# Side-chain swaps in a minibinder against a Chloroflexota oxidoreductase

The target is a deazaflavin-dependent oxidoreductase of the nitroreductase family, from Chloroflexota. Its binding site combines strand residues with arginine-rich loops and several prolines and aromatic side chains. All structures and effects on binding described here are computed, and none has been measured.

Target sequence: MRELTQAERDALGQPSPVDITTTGRRSRQPRRIEIWAHLIEDRIFITSSPGRRNWYANMLAQPDIVLHVKHGTKSDIPVTARPIIDPDERHATFDRIQNLSVYRSRMTLPIAQRIEGSCLVEITLRDA

Starting binder, 64 residues: SIEELYMFLQDFDSDKTIKFIEEYLKNGKKPSKDNPYSLIPGFSYDELLKIKERMKKYGDNDND

A model of the two together, with the target as the first chain:
């Protein structure tokens, strides 16, 4: 079972972006984007405000993706995306992200209005 | 800082954010304070141009 190294934990705990590579749901081509991943007690979450996101649609179609850590260390980590759908889990996860985000940046919308329609995914490490 | 603004803006739709920055740079129309883009006027023309170009290159833009 693959675990994060300390260097990877340190990078993910910084106010710096990562990249992810997803598989385009139509083209089947790799799609690499810059995004924020939230490390909370060794768990990694990716989220957005309400609305459609290409990275989310790609993850639904092919959940095996790559997380690219690029600040302080460089690491390409195979991960699997799990959409968080259960309303109680979504609310708890959004609350932890907002309280534990390194920037504490946030929409002014109440959490109940924010969780409707927002993308929320946990990514977990895969063995190579 | 410009990195903090960029990280914040990544939470929103990439195409809409790029379009808002372009329109702001063109005509200077400020968002209301309860708009998610209310932080944008606090940054310079050159800073916002760099954010826009970074989002165009690395953002979630490809409807695949």
């Amino acid at each position: 079972m693959r675990e994060l190294t300390q260097a990877e934990r340190d990078a993910l705990g910084q106010p710096s972006p990562v990249d992810i590579t997803t598989t385009g749901r139509r083209s089947r081509q790799p799609r690499r984007i810059e995004i924020w991943a939230h490390l909370i007690e060794d768990r990694i979450f990716i989220t957005s405000s309400p609305g459609r996101r290409n990275w989310y649609a790609n993850m639904l179609a092919q959940p095996d993706i790559v997380l690219h850590v690029k600040h302080g260390t460089k690491s390409d980590i195979p991960v699997t995306a799990r959409p968080i759908i259960d309303p109680d889990e979504r609310h708890a996860t959004f609350d932890r992200i907002q309280n534990l985000s390194v920037y504490r940046s946030r929409m002014t919308l109440p959490i109940a209005q924010r969780i409707e329609g927002s993308c929320l995914v946990e990514i977990t490490l895969r063995d190579a | 800082s410009i990195e903090e603004l960029y990280m914040f803006l990544q939470d929103f739709d990439s195409d809409k954010t790029i379009k808002f920055i372009e329109e702001y740079l063109k005509n200077g129309k400020k968002p209301s304070k309860d708009n998610p883009y209310s932080l944008i006027p606090g940054f310079s023309y050159d800073e916002l141009l760099k954010i826009k170009e970074r989002m165009k290159k690395y953002g979630d833009n490809d409807n695949d």

Initially, the binder's first helix lies against target P17, W36, S49 and Y103, its fourth helix meets target E34, and its acidic tail reaches target R31 and N54. Each variant is compared with the reference, the best design up to that point, and swaps carry forward only where stated.

## D64Q

The binder bearing D64Q is predicted to perform like the reference. Its terminal aspartate forms a salt bridge with target R31 and hydrogen bonds with R26 and S27, whereas glutamine only rests against R31. That polar network appears dispensable.

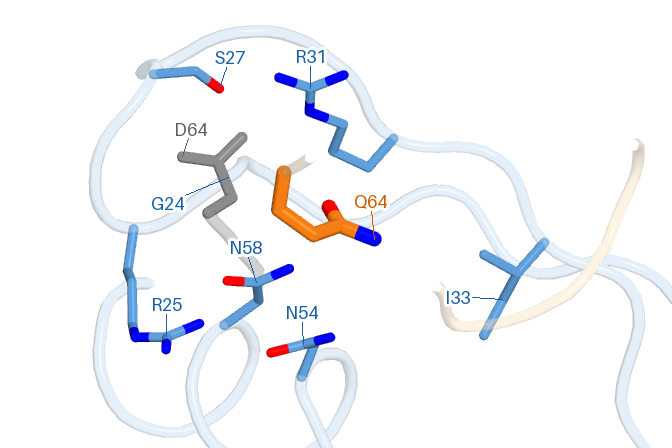
D64Q near target G24, R25, S27 and R31, with the old side chain gray, the new one orange and target residues blue. Here and below, any dashes link polar atoms that lie close in one sampled model; the text follows the consensus of the predictions, so the two can differ.

## D13S

The D13S variant keeps its predicted affinity. This loop aspartate only grazes target R52 and R53, and serine grazes R53, so there is probably little to lose.

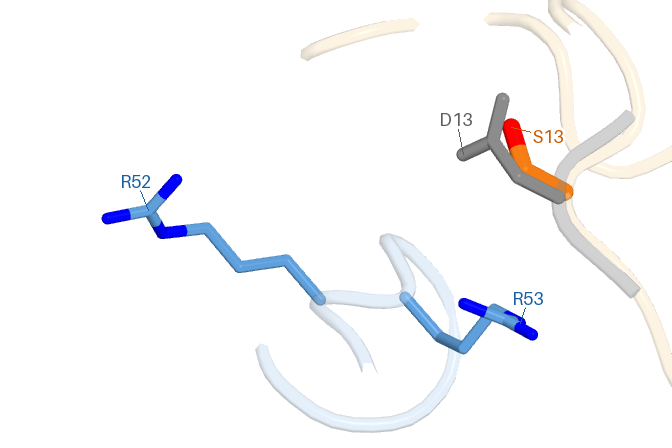
D13S beside target R52 and R53.

## R54H and Y58F

With R54H and Y58F in its fourth helix, the binder is expected to bind as before. Histidine replaces a salt bridge to target E34 with a hydrogen bond and packing. Phenylalanine retains the backbone hydrogen bond to E34, which needs no tyrosine hydroxyl.

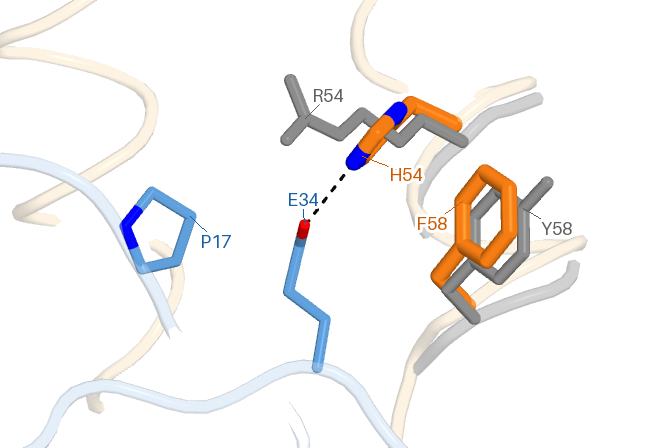
R54H and Y58F with target P17 and E34.

## D60F

What D60F produces is far weaker predicted binding. The tail aspartate sits against target I33, N54 and W55 and hydrogen-bonds to the backbone of the last two. The variant cannot be placed reliably on the target, so its contacts are unknown. Plausibly, a bulky ring that cannot accept those bonds fits this spot poorly.

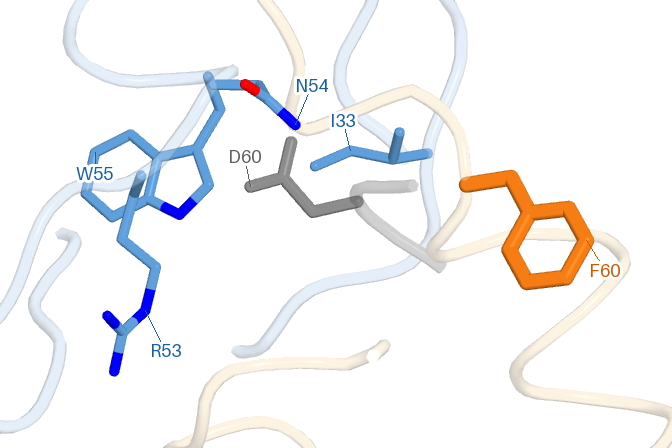
D60F laid onto the earlier design's pose, with target I33, R53, N54 and W55.

## N63D

The binder bearing N63D matches the reference in modelled binding. In the tail, hydrogen bonds to target R25 and R26 give way to salt bridges with R25, R26 and R52. The added attraction may be offset by the cost of drawing charged groups out of water.

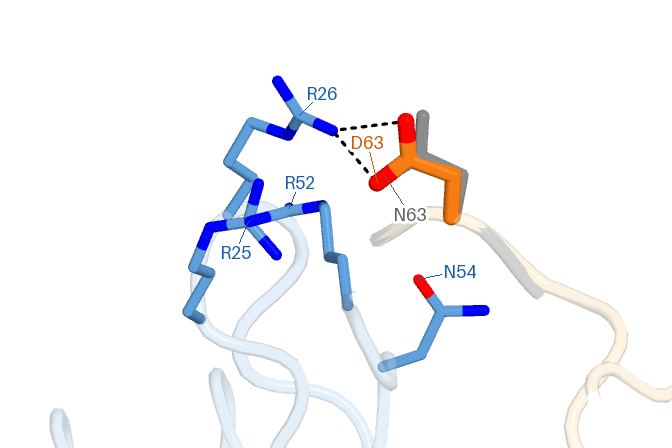
N63D among target R25, R26, R52 and N54.

## N61I

The N61I variant gains predicted affinity and becomes the reference. Asparagine only brushes target N54, while the isoleucine backbone hydrogen-bonds to target R31. Binder D62 gains a salt bridge to target R26, and the tail exchanges several hydrogen bonds. Because the new contacts involve backbone and neighbours, the branched side chain may act by reshaping the tail.

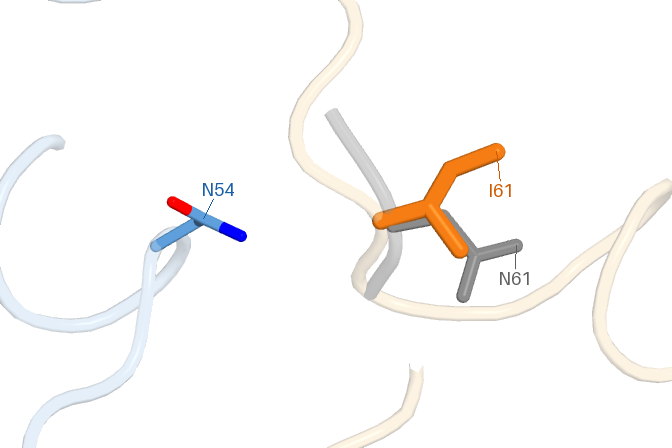
N61I beside target N54.

## D11Q

Carrying D11Q, the binder is expected to bind as readily as before. This first-helix position loses its salt bridge to target R114 and its packing against S48 and S49. Its backbone still bonds to target S49 and R53, which may matter more than the charge.

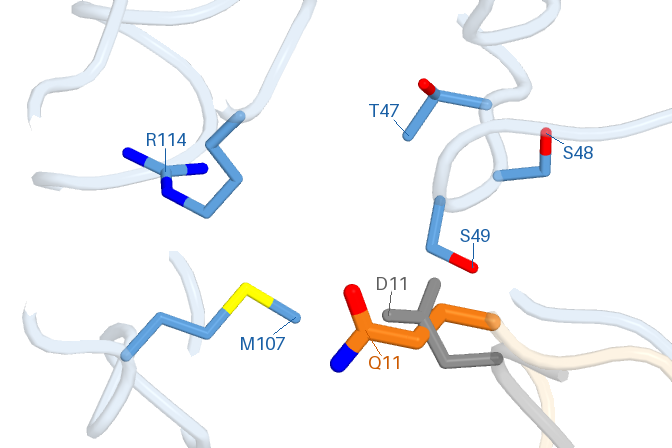
D11Q near target S48, S49 and R114.

## Q10L

Q10L produces tighter predicted binding and joins N61I in the reference. Before the swap, this first-helix glutamine only skims target E34, I35 and W36. Leucine packs against target P17, and binder Y58 gains packing against target E34. A nonpolar side chain likely suits this proline and tryptophan surface better than a loosely engaged amide.

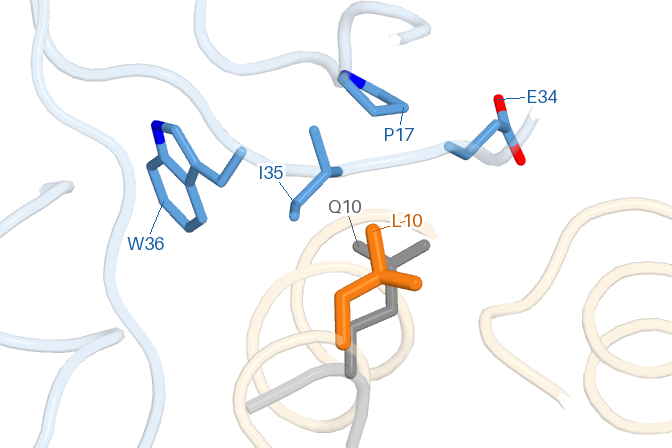
Q10L with target P17, E34, I35 and W36.

## E4M

The binder bearing E4M is modelled to perform like the reference. Glutamate lies against target Y103, while methionine scarcely reaches R106. Other first-helix residues may compensate, as binder M7, F8 and L10 gain packing against target Y103, R106 and W36, respectively.

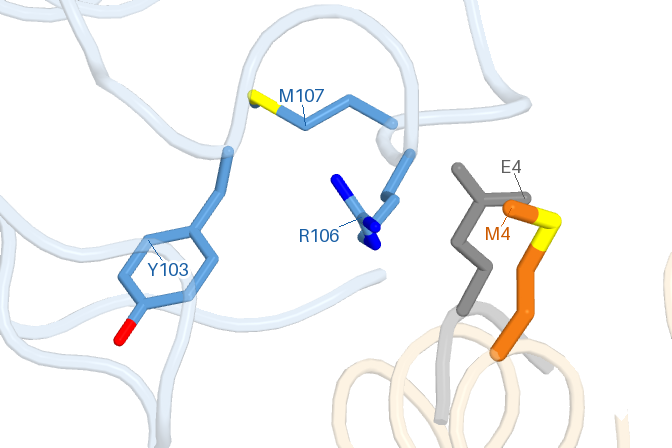
E4M near target Y103, R106 and M107.

## L10Q and S14T

The variant with L10Q and S14T loses predicted affinity. Glutamine contacts and hydrogen-bonds to target W36, but leucine's packing against P17 disappears, as does that of binder Y58 against target E34. Position 14, in the second helix, has no lasting target contact either way. The earlier Q10L result suggests that losing leucine is responsible, although S14T is not tested alone.

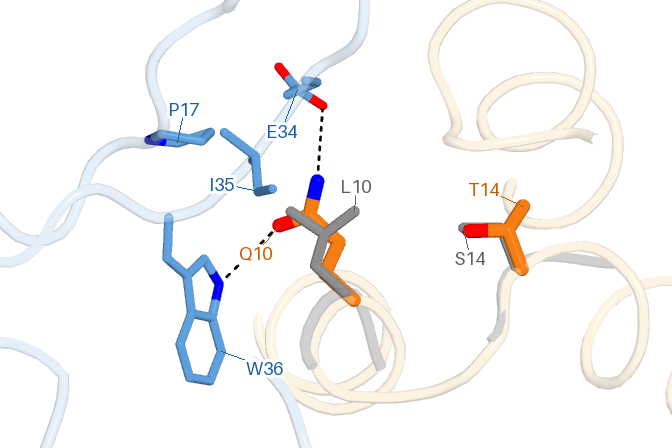
L10Q and S14T with target P17, E34, I35 and W36.

## E3Y and D11S

With E3Y and D11S in its first helix, the binder is expected to bind less readily. Tyrosine settles against target S16 and P17, which glutamate only grazes. Serine keeps the backbone bonds to target S49 and R53 but loses the R114 salt bridge. Binder L10 also leaves target P17, and binder D62 loses its bridge to target R26. Since D11Q gives up the R114 bridge without penalty, that loss alone is an unlikely cause, and neither swap can be singled out.

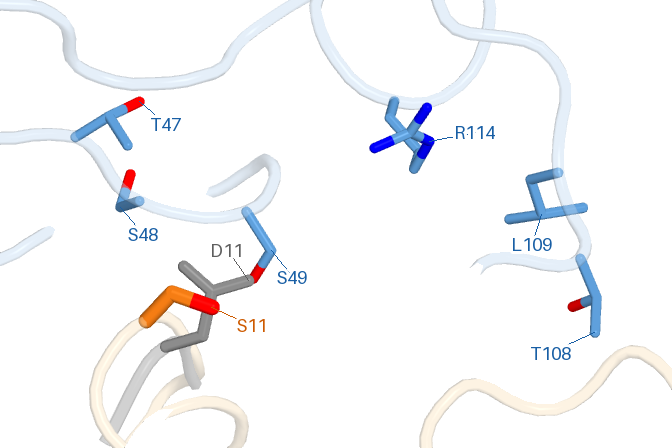
D11S near target T47, S48, S49 and R114.

## Y58S

Y58S leaves predicted binding essentially unaltered. Serine preserves both the backbone hydrogen bond and the packing with target E34, suggesting that the fourth helix needs no aromatic ring here. Binder L10 loses contact with target P17 at no evident cost.

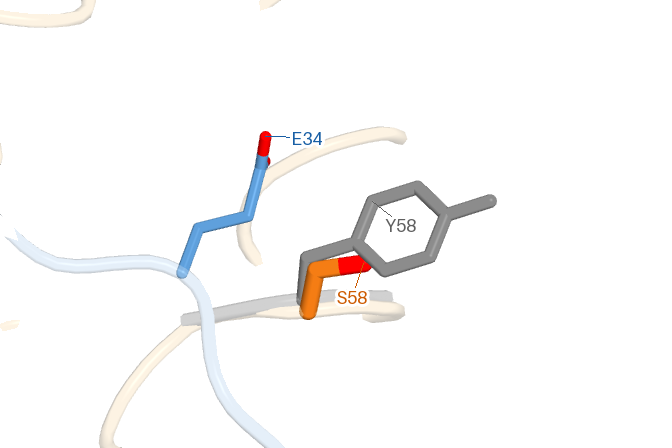
Y58S beside target E34.

## I2V

The binder bearing I2V is predicted to do about as well as the reference. Neither side chain, at the start of the first helix, makes sustained contact with the target.

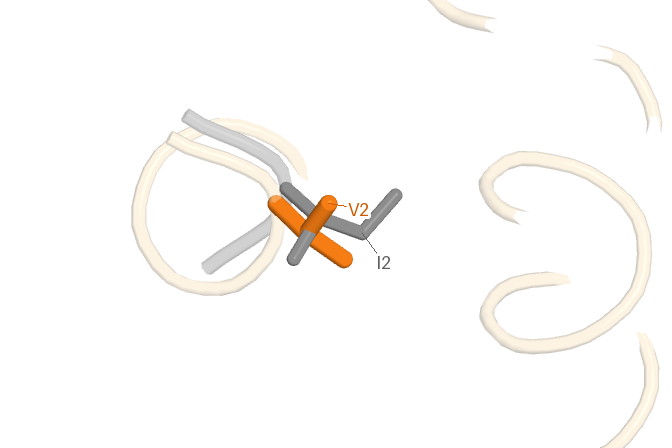
I2V, with no target residue close enough to be drawn.

## N63D alongside N61I and Q10L

On the current reference, the N63D variant keeps its computed affinity. A hydrogen bond to target R31 becomes a salt bridge, and extra charge at this tail position again brings no clear benefit.

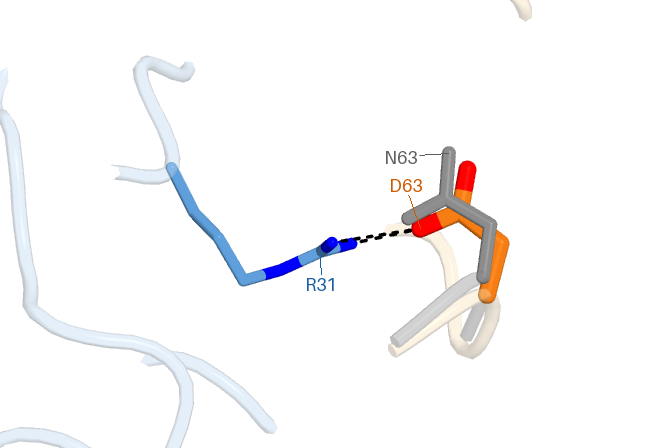
N63D beside target R31.

## D62N

Given D62N, the binder is expected to bind as before. The neutral amide gives up the salt bridge to target R26 and only brushes N54, so this tail charge seems to contribute little.

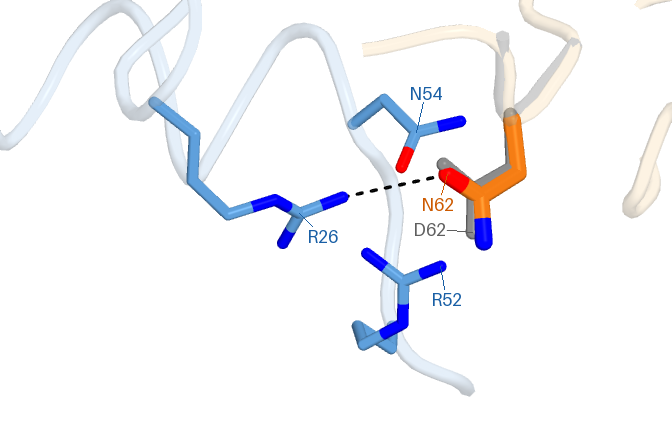
D62N near target R26, R52 and N54.

## R54M

What R54M yields is roughly unchanged predicted binding. The fourth helix loses its salt bridge to target E34, and methionine finds no stable partner. Binder D15 gains a hydrogen bond to target N54. As with the histidine variant, the bridge appears optional.

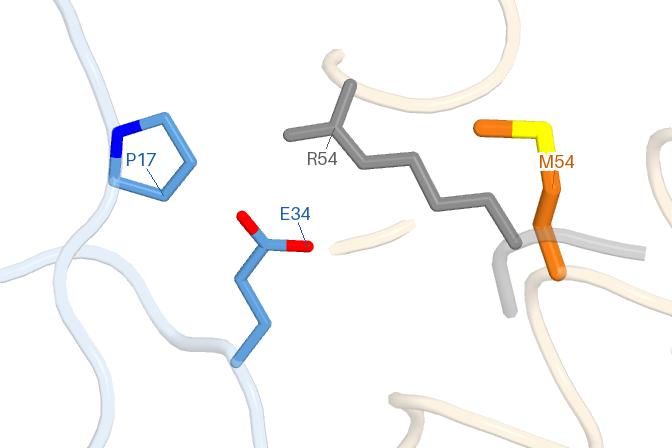
R54M with target P17 and E34.

## F8W

The binder bearing F8W is computed to perform like the reference. Phenylalanine has no persistent target contact, while the larger tryptophan reaches from the first helix to target M107. That contact may be too peripheral to matter.

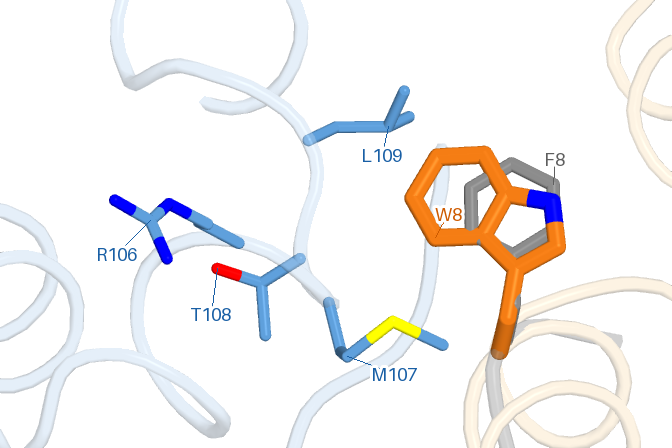
F8W near target R106, M107, T108 and L109.

## E4D and Y58M

The variant with E4D and Y58M gains predicted affinity, and both swaps enter the reference. Aspartate trades packing against target Y103 for a salt bridge with R106. Methionine keeps the backbone bond to target E34 and extends its packing along R32 and I33, perhaps because a flexible chain follows the strand better than a ring. Binder L10 shifts from target P17 to W36, and binder M7 gains contact with target Y103. Either swap, or both, could account for the gain.

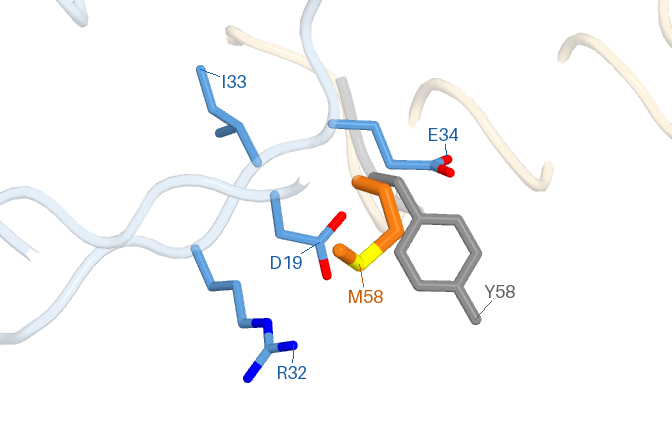
Y58M with target D19, R32, I33 and E34.

## D62N alongside E4D and Y58M

With D62N added to this reference, the binder is expected to bind as before. The salt bridge to target R26 again gives way to a glancing contact with N54, supporting the view that this charge is dispensable.

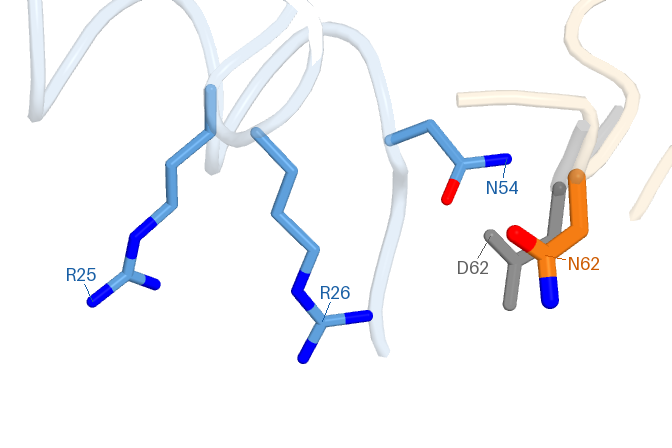
D62N near target R25, R26 and N54.

## The resulting design

The best design carries E4D, Q10L, Y58M and N61I. It is predicted to bind far better than the starting binder, with a confidently modelled interface.

Final sequence: SIEDLYMFLLDFDSDKTIKFIEEYLKNGKKPSKDNPYSLIPGFSYDELLKIKERMKKMGDIDND

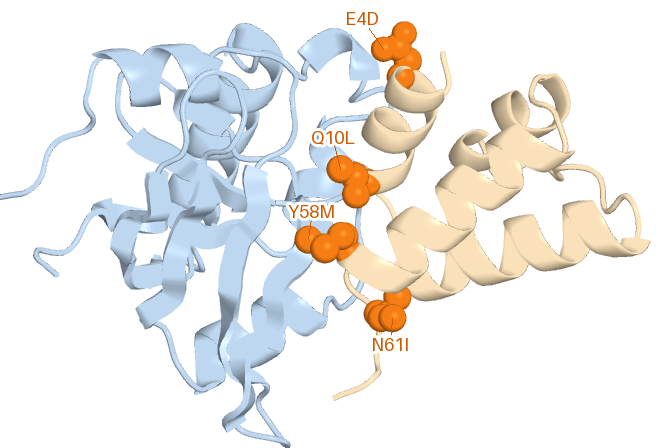
The whole final complex, with the target pale blue, the binder pale orange and side chains that differ from the start as orange spheres.

## What the target wants from a binder

The predictions favor a first helix with nonpolar side chains, M7 and L10, facing the target surface around P17, W36 and Y103. Leucine outperforms glutamine at binder position 10, while position 11 holds target S49 and R53 through its backbone and accepts aspartate or glutamine. Aspartate at position 4, opposite target R106, is favored together with methionine at position 58, along target R32 to E34. The backbone bond from position 58 to target E34 persists with every side chain tried.

In the tail, the predictions favor isoleucine at position 61 and a small hydrogen-bond acceptor, D60, against the backbone of target N54 and W55. Individual salt bridges from binder positions 54, 62, 63 and 64 make little modelled difference, despite the site's many arginines. The changes to avoid are a return to glutamine at position 10, the pairing of E3Y with D11S and, above all, a bulky nonpolar ring at position 60.